Side-chain substitutions in a minibinder against a toluene-4-monooxygenase system B family protein

The binder covered a patch of beta strands and flanking loops on its target, a toluene-4-monooxygenase system B family protein from Pseudomonadota. This surface combined aliphatic side chains, loop tyrosines, accessible backbone groups and several charged residues.

Target sequence: MSNFALVCNYEFDYGMKLLQVDSENTIGEVIQIARDGIAGVFVAEPEPGVVLKLRKYGTTEFLDENLKISETGFKQAETIEIIHVYPKA

Starting sequence of the 92-residue minibinder: MTKENKRLLKEFLKETAEDLAKDKSPELKRIAKRYINNVSAQINDVEDIEFGIDFVAGTIIVLKRKLGFKHSEKEAEEYKEYYSSELRKLLN

Computed backbone of the complex, before any changes:
């Protein structure tokens, strides 16, 4: 178990959140941690069917939700974005 | 970290964010103020000085984008490194 910090921009939040997670957490778990602390408190809950995705700030590609933080190459306090992705019909 | 370093982090954030927003619309200035207030409140709970530095630097690069400054992936990393370096000089 290793504490890992992330500087998180959750989409539509007018702020940043410093998330304390574990290096063995998956991207999916980190997304849920961020959602639990931010949605319904600082921004609206995601609409049904919306998928939350995570990427390193400044990049375009979303990371695999099953990837562990320890496998990402992230440095401590890496800046990340969490984005609402709407399903296509 | 010390109370003085927490104060210096907040001051740097506020001054930098206000400068970035100085020529922006009232709406964008309000957004910058919300970022300043949100992050400043959380700095009180940050114990690791390097985490505090990266938190402020990361906030600034995201805020620049929100204020309409464009930057590439490589430039975003360079800006974060620049602000982190300036903060390390400030805090000792």
């Amino acid at each position: 178990m290793s504490n890992f910090a992330l500087v998180c921009n959750y989409e539509f939040d007018y702020g940043m959140k410093l998330l304390q997670v574990d290096s063995e957490n998956t991207i999916g778990e980190v997304i849920q941690i961020a959602r639990d602390g931010i949605a319904g408190v600082f921004v609206a809950e995601p609409e049904p069917g919306v998928v939350l995705k995570l990427r390193k700030y400044g990049t375009t590609e979303f990371l695999d939700e099953n990837l562990k933080i320890s496998e990402t190459g992230f440095k401590q306090a890496e800046t990340i974005e969490i984005i609402h992705v709407y399903p296509k019909a | 970290m010390t109370k003085e370093n927490k104060r210096l982090l907040k001051e740097f954030l506020k001054e930098t964010a206000e400068d970035l927003a100085k020529d922006k619309s009232p709406e964008l200035k309000r957004i910058a103020k919300r970022y300043i207030n949100n992050v400043s409140a959380q700095i009180n709970d940050v114990e690791d000085i390097e985490f505090g530095i990266d938190f402020v630097a990361g906030t600034i690069i995201v805020l620049k984008r929100k204020l309409g400054f464009k930057h590439s992936e490589k430039e975003a990393e360079e800006y974060k490194e620049y602000y982190s370096s300036e903060l390390r000089k400030l805090l000792n």

Binder helix 2 lay along target residues D13 to L18. Helix 3 covered the target's A5, V7, M16 and L18 and reached Y57, while the following loop and helix 4 met the target segments K56 to T59 and A77 to T79. All structures were predictions, and every binding outcome was inferred from them without measurement. Each step altered the parent sequence, meaning the best design up to that point, and was compared with it.

Step 1. F55->D replaced a helix 3 phenylalanine that rested against target V7, M16 and L18. Predicted affinity fell sharply, and the parent sequence was kept. The variant could not be placed on the target with confidence. Removing a large nonpolar ring and introducing a charge into this hydrophobic patch were probably both costly.

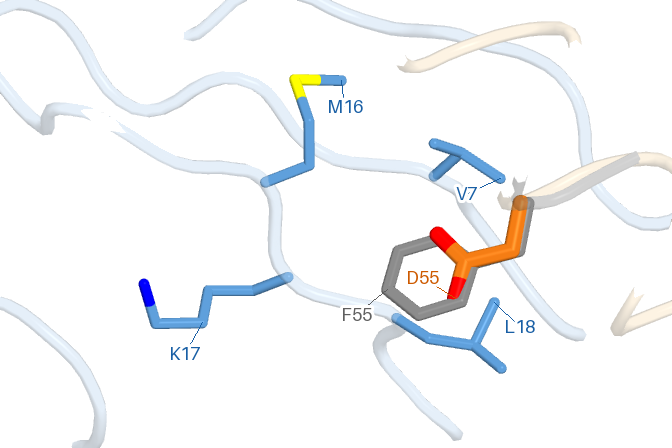
F55->D overlaid on the parent pose, with the old side chain in gray, the new one in orange and target V7, M16, K17 and L18 in blue. These views use one predicted model apiece and draw its polar contacts as dashes; the description keeps to bonds found in a majority of the models.

Step 2. K80->R changed a helix 4 lysine that hydrogen-bonded to target T79 and the backbone of A77. The variant had much lower predicted affinity and was set aside. No reliable binding geometry emerged. Since the charge was preserved, the broader guanidinium group may have fitted poorly where the compact lysine amine had sat.

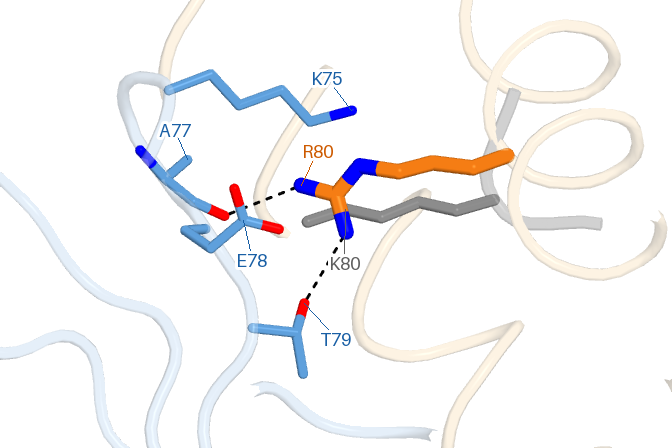
K80->R beside target K75, A77, E78 and T79.

Step 3. In helix 4, E73->Y exchanged a glutamate lying against target G58 and T59 for an aromatic residue. A large fall in predicted affinity left the parent sequence in place. The modelled complex was uncertain, so crowding of the target loop by the ring remained only a possible explanation.

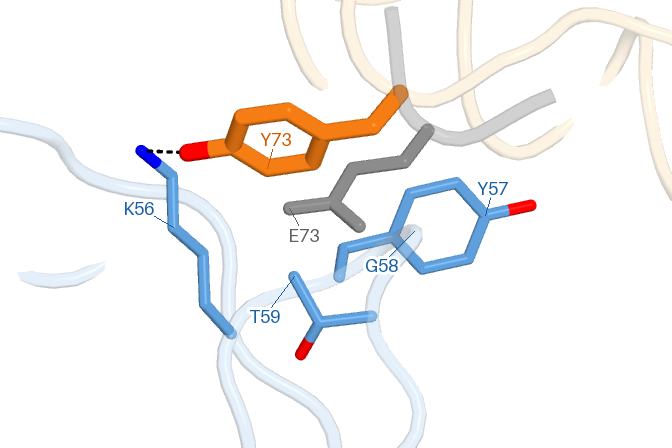
E73->Y with target K56, Y57, G58 and T59.

Step 4. F55->T put a small, uncharged residue in place of the ring that contacted target V7, M16 and L18. Predicted affinity was far lower, and phenylalanine was retained. No dependable pose was obtained. Together with step 1, this suggested that losing the large hydrophobic side chain was damaging even without an added charge.

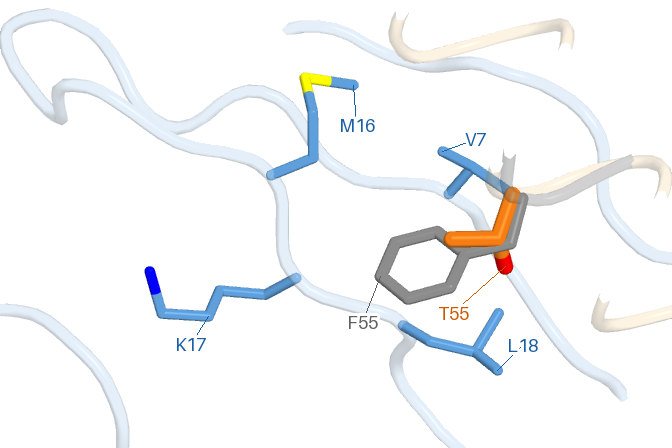
F55->T overlaid on the parent pose, near target V7, M16, K17 and L18.

Step 5. H71->F altered the binder loop after helix 3, where histidine formed a hydrogen bond with target Y57. Predicted affinity fell steeply, and the substitution was dropped. The new contacts could not be assigned reliably, but phenylalanine lacks the ring nitrogens of histidine, and loss of the polar interaction was a plausible cause.

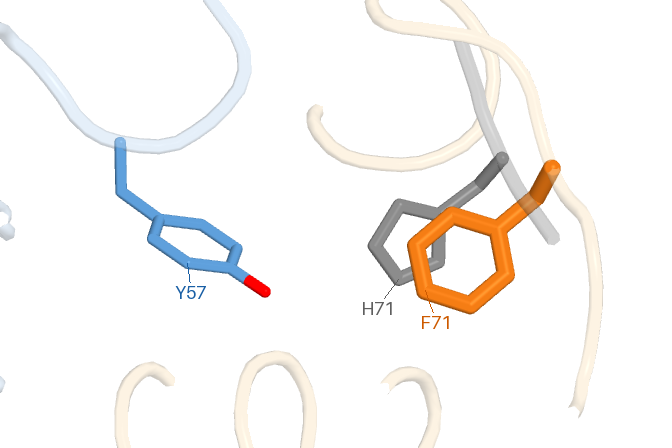
H71->F next to target Y57.

Step 6. I61->L moved the branch point of a helix 3 residue that leaned on target Y57 and hydrogen-bonded to it through the binder backbone. Predicted affinity was lower, so isoleucine stayed. The variant's placement was unresolved. Because the side chains are isomers, shape probably mattered here in addition to hydrophobicity.

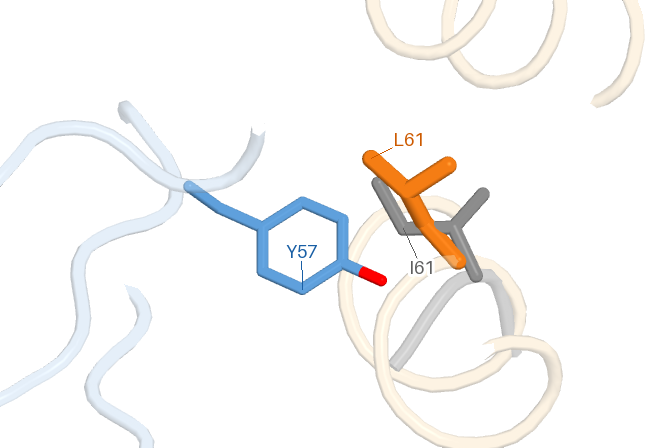
I61->L shown with target Y57.

Step 7. E73->T shortened the side chain that lay against target G58 and T59. This gave much lower predicted affinity and was not carried forward. No trustworthy complex was available to explain it. Both threonine and tyrosine removed a flexible, negatively charged residue well suited to helices, and any of those properties might have contributed.

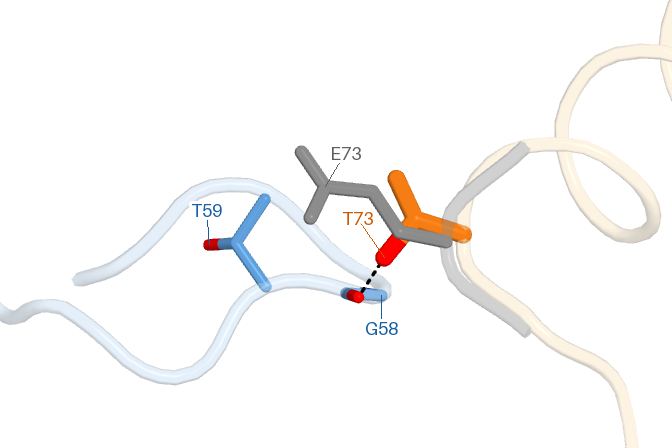
E73->T alongside target G58 and T59.

Step 8. Y35->F removed the hydroxyl from a helix 2 tyrosine that covered target Y14, G15 and M16 and hydrogen-bonded to the backbone of D13. Predicted affinity rose, and the variant became the parent sequence. Phenylalanine kept the packing without that hydrogen bond, while binder E77 came near the like-charged target E78. The hydroxyl's bond may not have repaid the cost of withdrawing it from water.

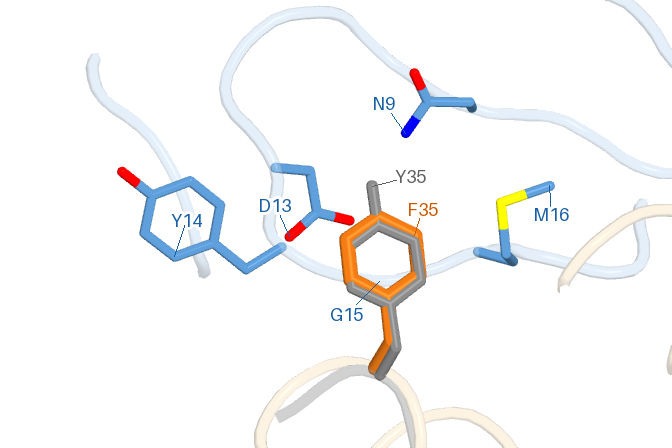
Y35->F among target N9, D13, Y14, G15 and M16.

Step 9. N38->W enlarged a helix 2 residue that touched target G15 and hydrogen-bonded to the backbone of M16. Predicted affinity was far lower than for the parent sequence, which was kept. The prediction gave no well-defined binding mode. An indole was probably too bulky for a site so close to the target's main chain.

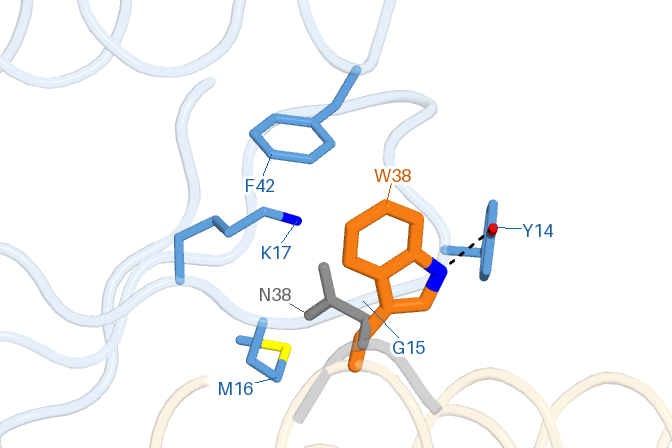
N38->W with target Y14, G15, M16, K17 and F42.

Step 10. In helix 3, F51->I replaced a ring in contact with target A5 and Q76. Predicted affinity was higher, and the substitution was carried forward. Isoleucine touched A5 and L18, suggesting that a smaller, branched side chain suited these aliphatic strand residues. The gain came although binder V46 lost contact with target L18, and binder F55 with target M16 and K17.

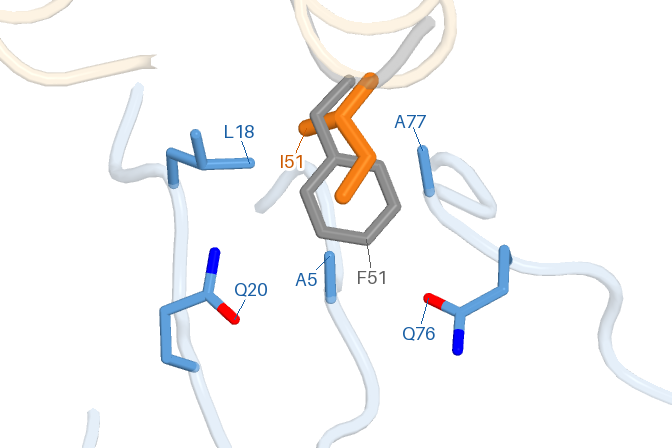
F51->I near target A5, L18, Q20, Q76 and A77.

Step 11. F35->L changed the residue that covered target Y14, G15 and M16 and, in this parent sequence, shared a main-chain hydrogen bond with Y14. Predicted affinity fell, and phenylalanine remained. Leucine reached G15 and M16 but no longer engaged Y14, although binder K66 gained a hydrogen bond to the backbone of target D13. The smaller side chain apparently covered too little of the loop.

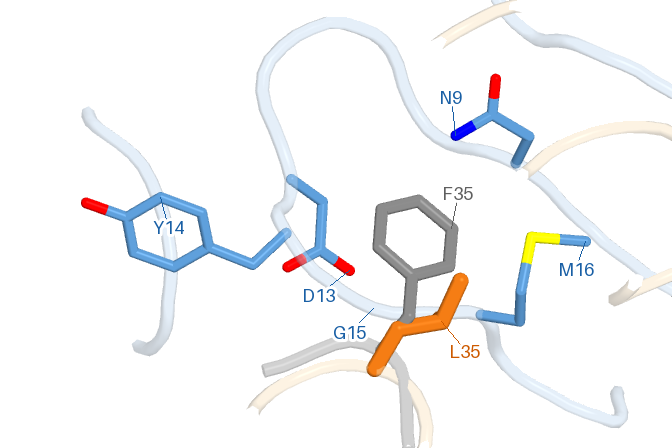
F35->L beside target N9 and D13 to M16.

Step 12. F35->W substituted a larger aromatic group for the same ring over target Y14, G15 and M16. Predicted affinity was essentially unchanged, and the parent sequence stood. Tryptophan preserved this packing, and binder Q42 and F55 gained contact with target K17 and M16, respectively. However, the main-chain bond to Y14 was absent, and binder N38 lost its hold on target G15 and M16, so gains and losses may have cancelled.

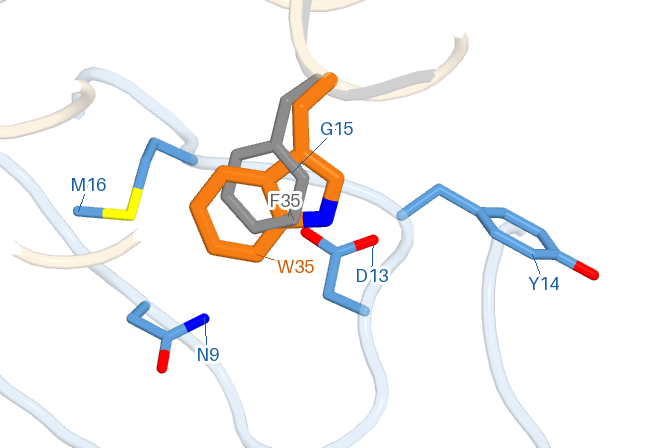
F35->W with target N9 and the loop from D13 to M16.

Step 13. N38->D introduced a negative charge where asparagine touched target G15 and hydrogen-bonded to the M16 backbone. A rise in predicted affinity made this the new parent sequence. Aspartate kept those interactions and added a salt bridge to target K17, while binder Q42 and F55 regained packing against target K17 and M16, respectively. The salt bridge, formed without added bulk, probably outweighed repulsion from nearby target D13.

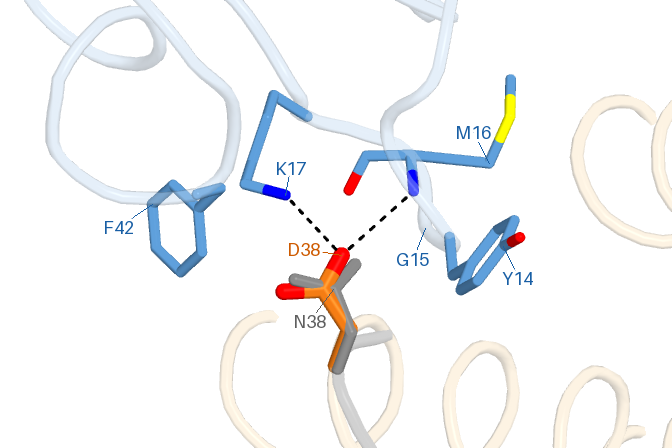
N38->D among target Y14, G15, M16, K17 and F42.

Step 14. F35->V placed a short, branched side chain at the site spanning target Y14, G15 and M16. The variant was lower in predicted affinity and was not adopted. Valine only grazed Y14 and G15. Binder K66 again acquired a hydrogen bond to the backbone of target D13, which seemingly could not make up for the lost packing.

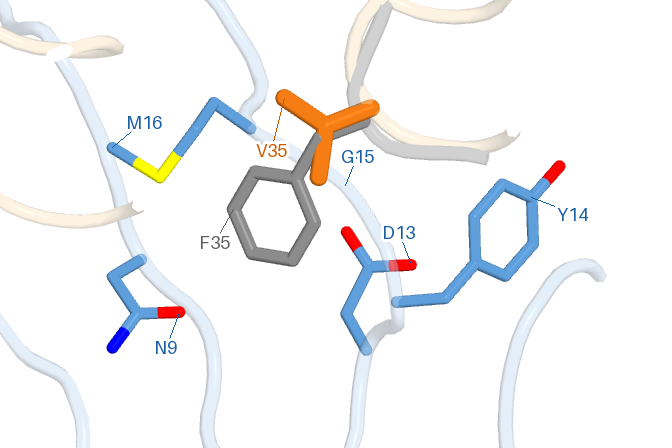
F35->V near target N9, D13, Y14, G15 and M16.

Step 15. G58->L added a side chain to binder helix 3, where glycine made only marginal contact with target V7, M16 and T79. Predicted affinity fell by a wide margin, and glycine was retained. Leucine reached target V7 and A77, but binder I61 lost its packing and backbone hydrogen bond with target Y57, and binder V62 parted from target N9. The added bulk probably wedged the helix away from the surface.

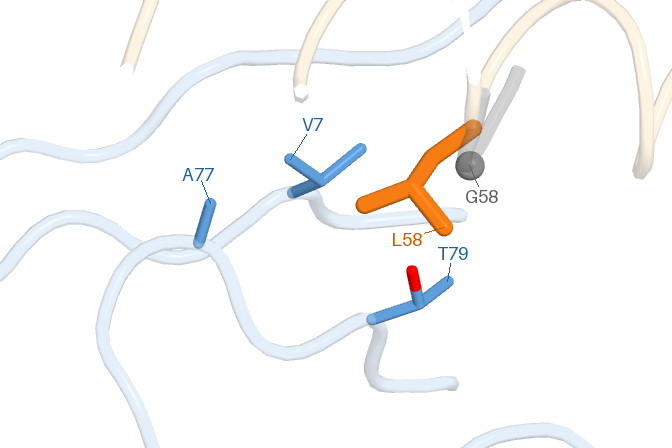
Binder G58->L with target V7, A77 and T79.

Step 16. T2->S changed a loop residue near the binder's amino terminus that had no persistent contact with the target. Predicted affinity stayed about level, and the parent sequence was kept. Serine likewise formed no lasting contact, consistent with a conservative change away from the interface.

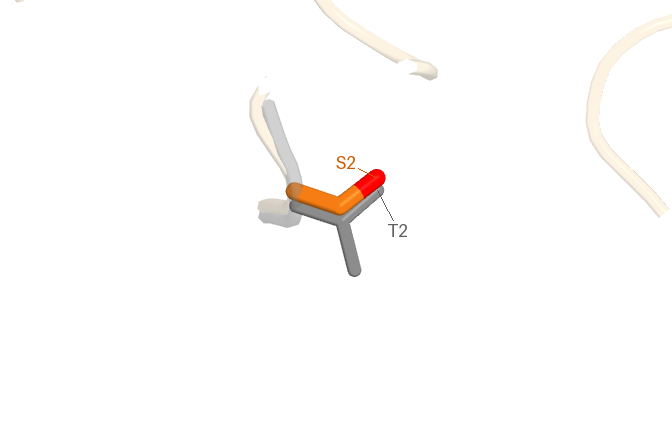
T2->S, with no target residue close enough to be drawn.

Step 17. F35->I exchanged the ring lying across target Y14, G15 and M16 for a branched aliphatic group. Predicted affinity was lower, and the substitution was discarded. Isoleucine contacted only Y14. As with leucine and valine, hydrophobicity alone appeared insufficient without the reach of an aromatic ring.

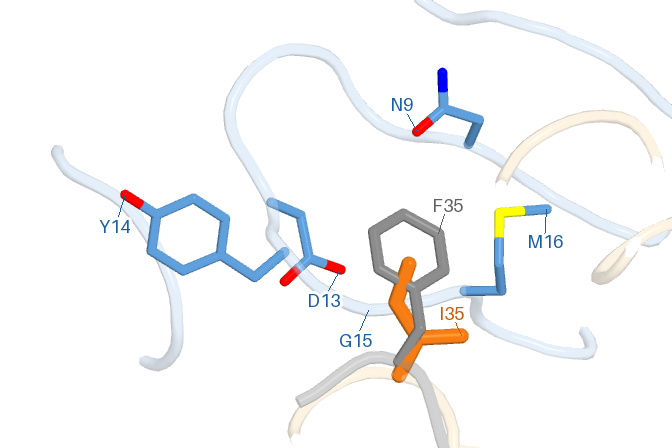
F35->I alongside target N9 and D13 to M16.

The best design overall came from step 13 and carried Y35->F/N38->D/F51->I. Its predicted affinity was far higher than that of the starting design, and its interface was modelled with confidence.

Final sequence: MTKENKRLLKEFLKETAEDLAKDKSPELKRIAKRFINDVSAQINDVEDIEIGIDFVAGTIIVLKRKLGFKHSEKEAEEYKEYYSSELRKLLN

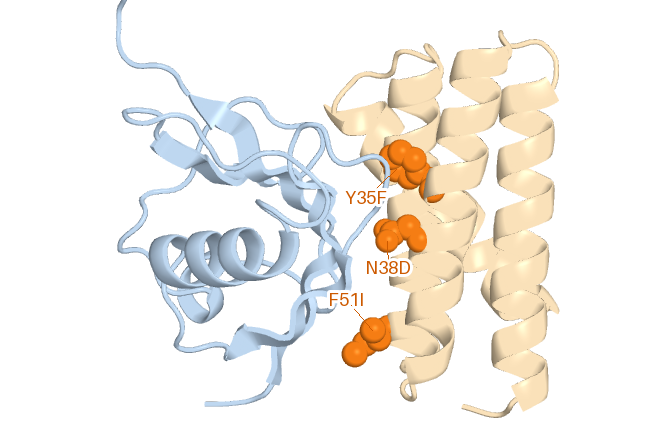
The final complex, with the target in pale blue, the binder in pale orange and the side chains of Y35->F/N38->D/F51->I as orange spheres.

Taken together, the predictions favored a closely fitted hydrophobic face on binder helix 3. This comprised a large nonpolar residue, F55, over target V7, M16 and L18, the branched I51 against target A5 and L18, and I61 against target Y57, with glycine at binder position 58 apparently allowing a close approach. On helix 2, they favored an aromatic ring without a hydroxyl at position 35, spanning target Y14 to M16, where phenylalanine and tryptophan fared similarly. At position 38 they favored a small acidic residue able to engage both the target backbone and K17.

Around this core, the predictions favored keeping the binder's polar residues: H71 at target Y57, E73 at target G58 and T59, and K80 at target A77 and T79, although few alternatives were tried. They disfavored small polar residues at binder position 55, aliphatic residues at 35 and bulky ones at 38 or 58, and even the conservative exchanges to leucine at 61 and arginine at 80 lowered predicted affinity.